User: A methionine sits among leucines and acidic residues on a helix of the target, the arthropod Biogenesis of lysosome-related organelles complex 1 subunit 5. The binder is a 91-residue minibinder with two helices.

Target: MNSTLHQYLVEDAFKATDDVVNRIFNHKPFLEAEIRSMVKDFEEEPNKQCDLNQLVDGTYEKLKNIKDKQIDFIHNYCENDLVPLEQKIDRIETKMQNLLSIEQTKEDERKVKIDQFITKQNEGLAQFLQNMERRINEIDSSYEQAREQIHQKYNKKIYEK

Starting design: MDIEELLKEIIEILKEIKELLKLLRELFKDIAKALKKLKKPDDDPEDIIDDIKFIIKGPKEDIEKVKKIPELVVELKELVKELKEILEEKE

Here is the predicted structure of the unmutated complex.
């Protein structure tokens, strides 16, 4: 009864952790096999037919072995797999931050160039329209001037008469 | 999705994965600490059961959080694939 309960609880914790680790990074098969071996050791210890005294002594030795084995696994896994993985994720994040910065800078530069182009085109168009208006006014003034000169010349010469 | 939005989403997923990996490492440290407390079998059986319960039940909420890591990794791989395709098209 107690053996079955702790087998389930230990197995569930390691299975959940193992599933997460395996899916993330395709961890080494020998580490996966070691975790499964630890779970199997827990499952088999309480179910073996043993003399009661032998069971008590054997259970102590197996618990000691399981404790040392699991602690060694945890230490090795944290230092040799998890810490380097955290460092790799950090390096990838840094690279993505740099790419984002470059992309934002390129977009900002493009927007400035487009605004400058539009402003220059609008100024050019305004200048053109102003010059056209000035030329039209000059032509109109020249016609008015020419018409007035002809009118004065014609009146003065003939009929003032 | 444009490249800037894609990069922002990738960065947020990477940050979340990193925080969950730190949580996973703390979970392992807590399990190792509980295992060091494991007593001889000739002690009271309830003490042995309590040590095992602490190993498994202690950080239940944290275990649920780290179970998100596989989903985040799948999402990250899909976004990185999309980013690679966009960058290759621009070349």
């Amino acid at each position: 009864m107690n053996s079955t309960l702790h087998q389930y609880l230990v197995e569930d914790a390691f299975k959940a952790t193992d599933d997460v680790v395996n899916r993330i990074f395709n961890h080494k098969p020998f580490l996966e096999a070691e975790i499964r071996s630890m779970v199997k050791d827990f499952e088999e210890e309480p179910n073996k037919q043993c003399d009661l005294n032998q069971l008590v002594d054997g259970t102590y030795e197996k618990l000691k072995n399981i404790k040392d084995k699991q602690i060694d696994f945890i230490h090795n896994y944290c230092e040799n797999d998890l810490v380097p993985l955290e460092q790799k994720i950090d390096r990838i994040e840094t690279k993505m931050q740099n790419l984002l910065s470059i992309e934002q800078t390129k977009e900002d530069e493009r927007k400035v160039k487009i605004d400058q182009f539009i402003t220059k085109q609008n100024e050019g168009l305004a200048q053109f329209l102003q010059n056209m208006e000035r030329r039209i006014n000059e032509i109109d003034s020249s016609y008015e001037q020419a018409r007035e000169q002809i009118h004065q010349k014609y009146n003065k010469k003939i009929y003032e008469k | 999705m444009d490249i800037e939005e894609l990069l922002k989403e990738i960065i947020e997923i990477l940050k979340e994965i990193k925080e969950l990996l730190k949580l996973l490492r703390e979970l392992f440290k807590d399990i190792a600490k509980a295992l060091k407390k494991l007593k001889k079998p000739d002690d009271d059986p309830e003490d042995i059961i309590d040590d095992i319960k602490f190993i498994i039940k202690g950080p239940k909420e944290d275990i649920e959080k780290v179970k998100k890591i596989p989903e985040l990794v799948v999402e990250l791989k899909e976004l990185v694939k999309e980013l690679k395709e966009i960058l290759e098209e621009k070349e």

Expert: That methionine is the target's M96. All structures and binding effects here are a model's plausible estimates, not measurements.

User: The first trial is I to Q at binder position 3, which rests against target E103. Does it retain, exceed or fall short of the starting binding?

Expert: It is predicted to retain it. Q3 keeps the contact and hydrogen-bonds to E103, apparently to little benefit. The start remains the working design.

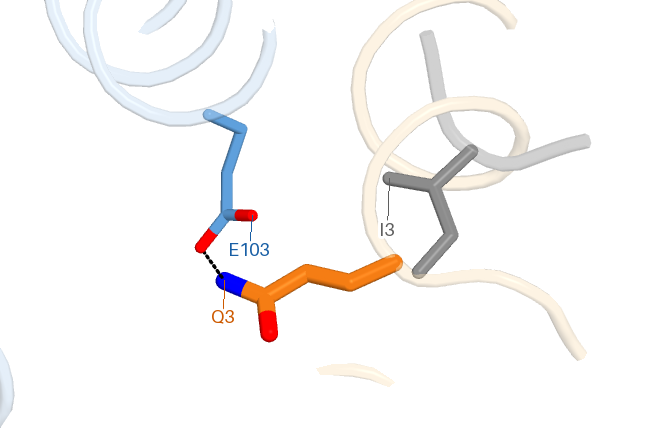
I to Q at position 3 beside target E103, with the old side chain gray, the new one orange and target residues blue. In every panel, a dashed line is a polar contact in that particular model; the discussion ignores those that don't recur across predictions.

User: What is expected of I to M at position 11, which lies against target M96, Q97 and L100?

Expert: Binding is likely impaired, and no reliable pose emerges. Flexible methionine may fit this patch less well than branched isoleucine, so I11 stays.

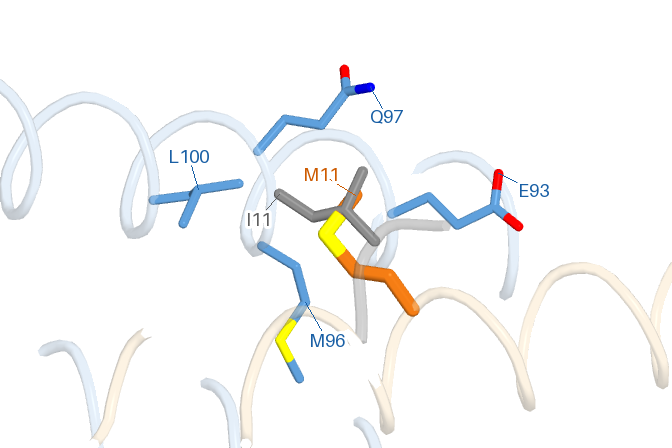
I to M at position 11, with target E93, M96, Q97 and L100.

User: Binder L7 contacts target L99 and L100. Is L to P at position 7 an improvement?

Expert: No, a large predicted regression, with the binder's placement uncertain. Proline probably disrupts the helix while giving up leucine's hydrophobic contact. L7 stays.

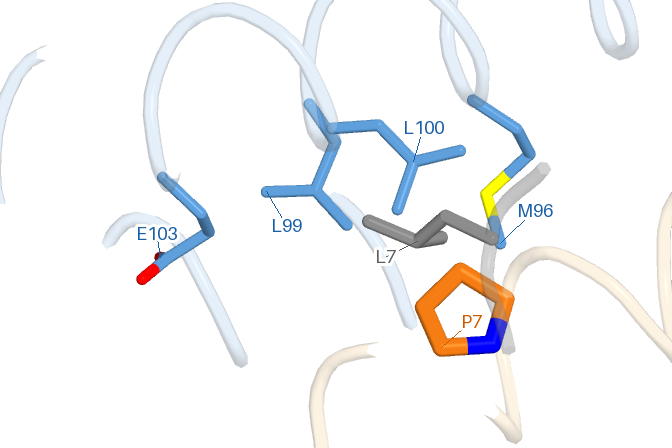
L to P at position 7, with target M96, L99, L100 and E103.

User: Suppose I to E at position 11, replacing the isoleucine against target M96, Q97 and L100. An upgrade?

Expert: No, a steep predicted downgrade, without a trustworthy pose. Glutamate presumably forces a charge into a greasy patch near target E93. I11 is kept.

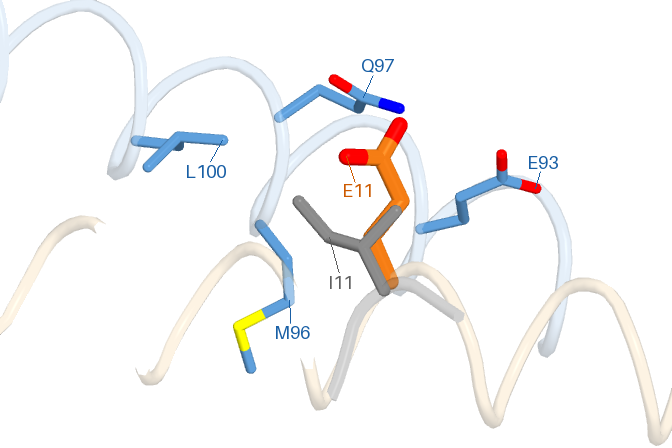
I to E at position 11, laid onto the earlier pose, with target E93, M96, Q97 and L100.

User: How does I to K at position 3, against target E103, compare with the working design?

Expert: It exceeds it in predicted binding and is carried forward. K3 forms a salt bridge with E103, so its reach and charge may both help. Elsewhere, binder K84 pairs with target E11, while binder K40 leaves target Y60.

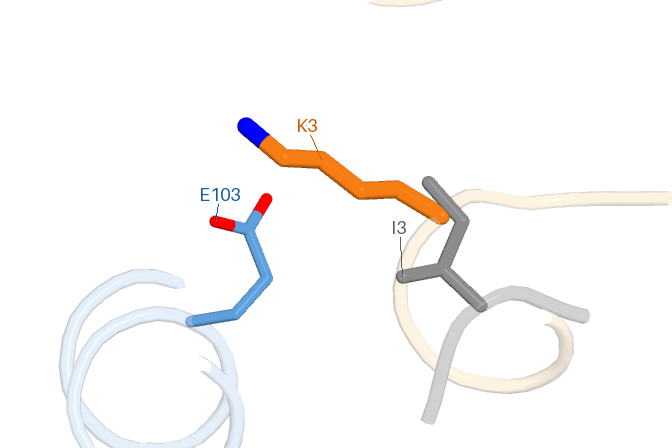
I to K at position 3, with target E103.

User: What about K to E at position 36, which grazes target I71, with V to L at position 80, which contacts target V10?

Expert: Binding is likely improved, and both are kept. E36 still only grazes I71, while L80 lies against target A13 and F14. Binder L83 gains target V10 and M96, and binder L87 gains target H6. Fuller hydrophobic packing may explain it, though neither substitution is tested alone.

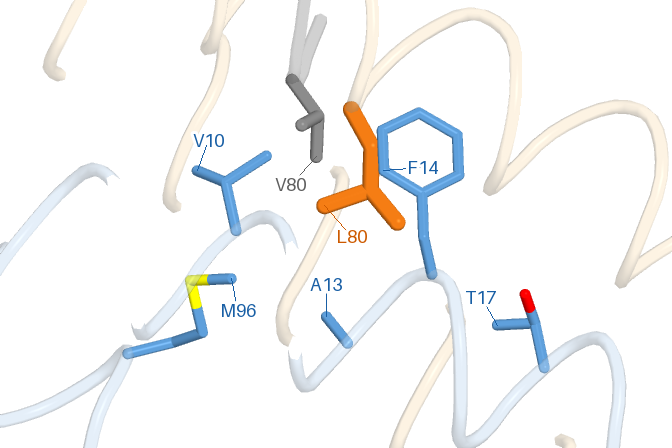
V to L at position 80, with target V10, A13, F14, T17 and M96.

User: The binder's last residue has no lasting target contact. Is E to N at position 91 an improvement?

Expert: No, predicted binding is neither better nor worse. N91 hydrogen-bonds to target S3, but a bond at a loose chain end probably adds little. E91 stays.

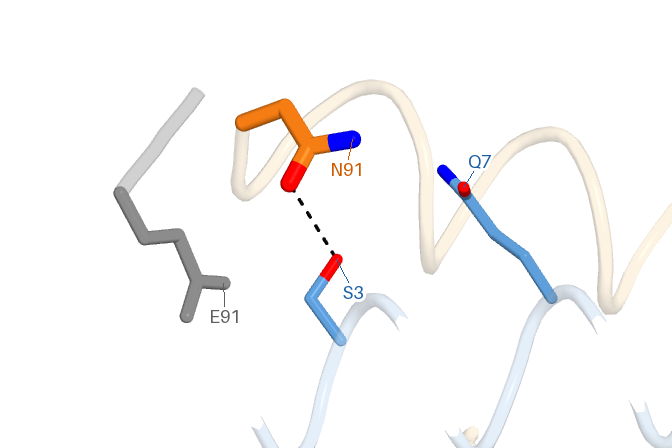
E to N at position 91, the old binder laid onto the new pose, with target S3 and Q7.

User: Would L to H at position 38, a loop residue brushing target L63 and K67, be an upgrade?

Expert: More of a wash, by prediction. H38 makes a backbone hydrogen bond with K67, but binder I52 loses target L63, perhaps offsetting it. L38 remains.

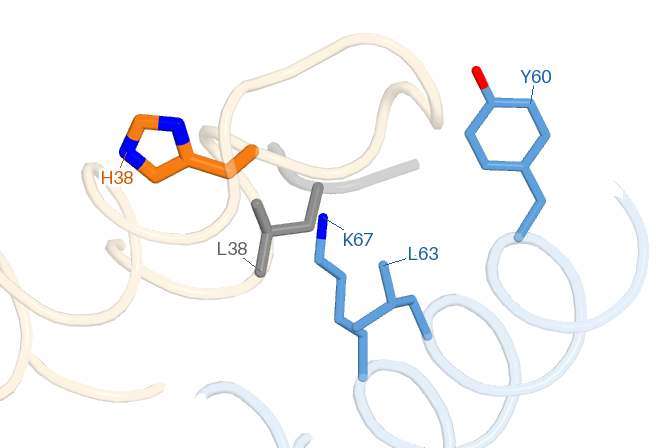
L to H at position 38, with target Y60, L63 and K67.

User: Next are I to M at position 49, against target F42, and K to R at position 81, skimming target F14. Does binding hold, rise or fall?

Expert: It is predicted to hold, and neither is adopted. M49 adds target L52, while R81 still skims F14. Binder L35 and I55 gain target L63, but binder I31 and A32 lose target I74, plausibly an even trade.

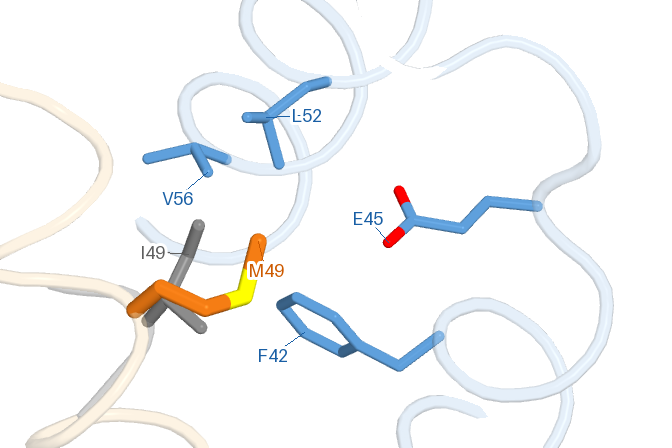
I to M at position 49, with target F42, E45, L52 and V56.

User: Consider K to R at position 22, R to H at 25 and K to I at 29. K22 grazes target E86, R25 salt-bridges it and contacts target C78, and K29 has no regular partner. What is expected?

Expert: Likely comparable binding, so none is kept. H25 keeps C78 but loses the bridge, R22 grazes E86, and I29 brushes C78. The bridge seems dispensable in this combination.

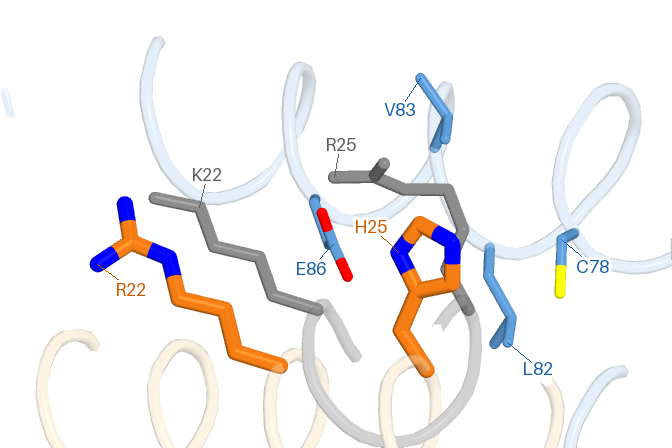
R to H at position 25 and K to R at 22, with target C78, L82, V83 and E86.

User: Does K to M at position 3, replacing the lysine bridged to target E103, improve binding?

Expert: No, the prediction is about level, and K3 stays. M3 lies against both E103 and target L99. Added packing may replace the bridge, so charge is apparently not essential here.

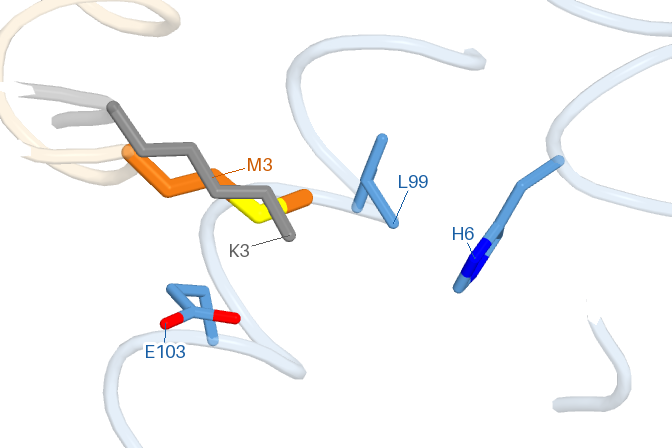
K to M at position 3, with target H6, L99 and E103.

User: Suppose I to L at position 63, which lacks a steady contact, and L to F at 76, which touches target T17. An upgrade?

Expert: No, a predicted wash, and both are dropped. Binder L63 meets target E32, and F76 adds target A13. Lost packing on target I74 may cancel those gains.

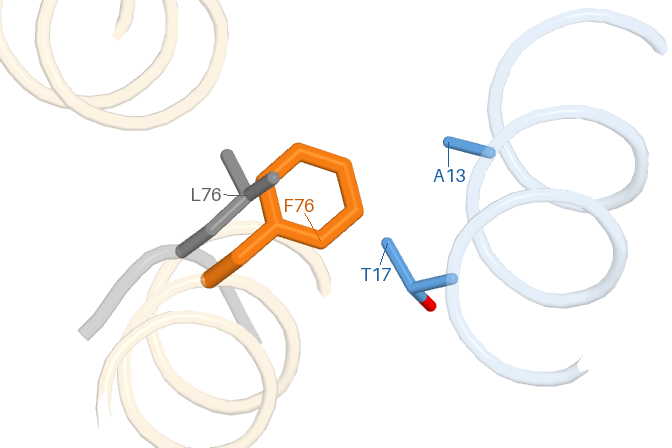
L to F at position 76, with target A13 and T17.

User: Take K to L at position 3, K to T at 39 and L to Q at 80. K3 bridges target E103, K39 brushes target Y60, and L80 contacts target A13 and F14. How does binding compare?

Expert: It is predicted to fall short, so none is retained. The pose shifts: L3 touches E103 without a bridge, T39 grazes target I71, and Q80 holds no steady contact. Binder L83 also loses target M96. Polar glutamine may suit its hydrophobic patch poorly, but the blame cannot be separated.

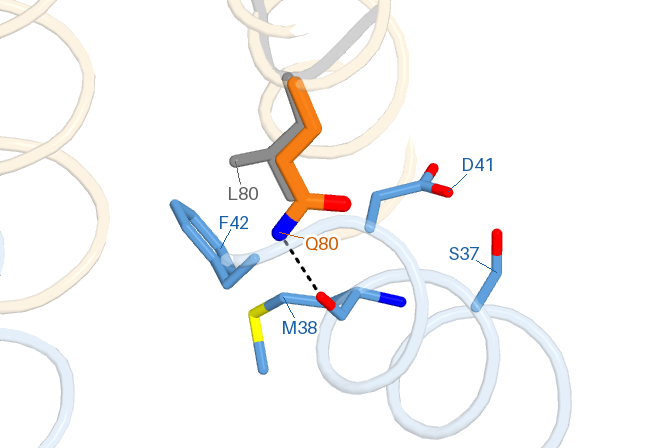
L to Q at position 80, the old binder laid onto the new pose, with target S37, M38, D41 and F42.

User: What is expected from L to K at position 24, K to L at 29 and K to R at 77? Binder L24 contacts target I24 and L82, K29 has no stable partner, and K77 touches target F14 and bridges target D18.

Expert: Binding is likely improved, and all enter the working design. K24 keeps its contacts, adds target Y77 and hydrogen-bonds to the backbone of target I24. L29 meets target C78. R77 keeps F14 and D18 and hydrogen-bonds to target T17. Long side chains that both pack and bond may help, though the credit is shared.

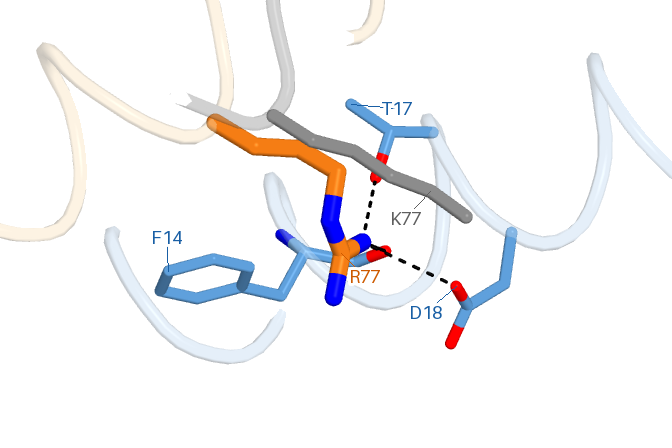
K to R at position 77, with target F14, T17 and D18.

User: Binder P70 rests on target F25. Is P to L at position 70 an improvement?

Expert: Yes, a predicted improvement, and it is kept. L70 covers target I24 as well as F25. Leucine probably offers more hydrophobic surface and steadies the binder's second helix by restoring a backbone hydrogen bond.

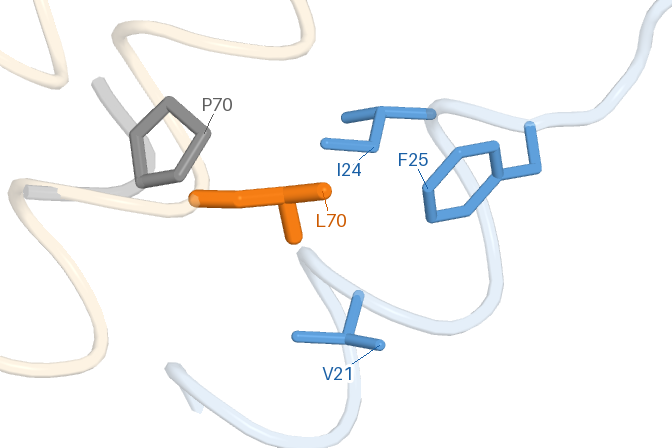
P to L at position 70, with target V21, I24 and F25.

User: Would K to I at position 81, skimming target F14, with K to R at 90, which has no lasting contact, be an upgrade?

Expert: No, the prediction is a wash, and neither is adopted. I81 settles against F14, while R90 remains unengaged. Both probably sit too near the interface's edge to matter much.

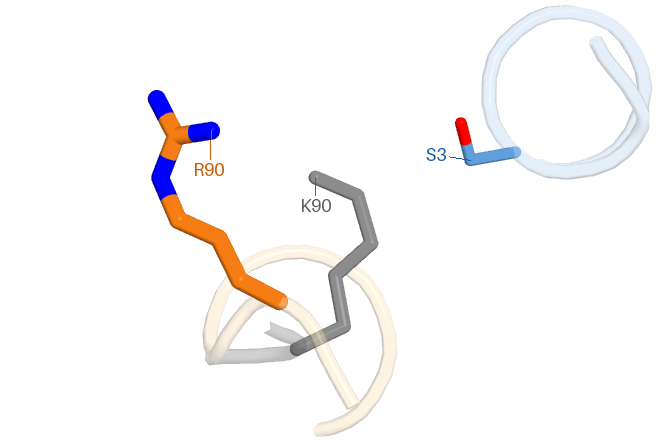
K to R at position 90, with target S3.

User: Which design is best overall?

Expert: The working design carrying K3, K24, L29, E36, L70, R77 and L80. It is predicted to bind far better than the start, with a confidently modelled interface.

Final design: MDKEELLKEIIEILKEIKELLKLKRELFLDIAKALEKLKKPDDDPEDIIDDIKFIIKGPKEDIEKVKKILELVVELRELLKELKEILEEKE

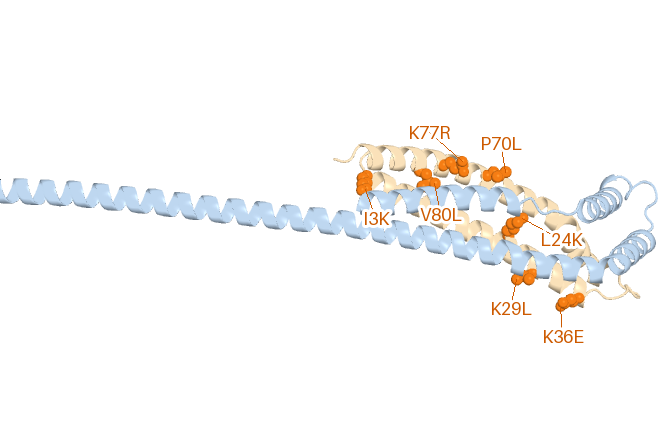
The final complex, target pale blue and binder pale orange, with side chains that differ from the start as orange spheres.

User: What does this target want from a binder?

Expert: The predictions favor hydrophobic packing along both binder helices. On the first, L7 and I11 cover target M96, L99 and L100, with L14 against I89 and I92. On the second, I52 and I56 meet target F42 and L63, L70 covers I24 and F25, and L80 covers A13 and F14.

Around these, the predictions favor long side chains: lysine or methionine at position 3 by target E103 and, as part of a joint change, K24 by the target's I24 backbone and R77 by T17 and D18.

They disfavor proline at positions 7 and 70, methionine and especially glutamate at 11, and possibly glutamine at 80. Extra hydrogen bonds from the binder's loop or ends bring little predicted gain.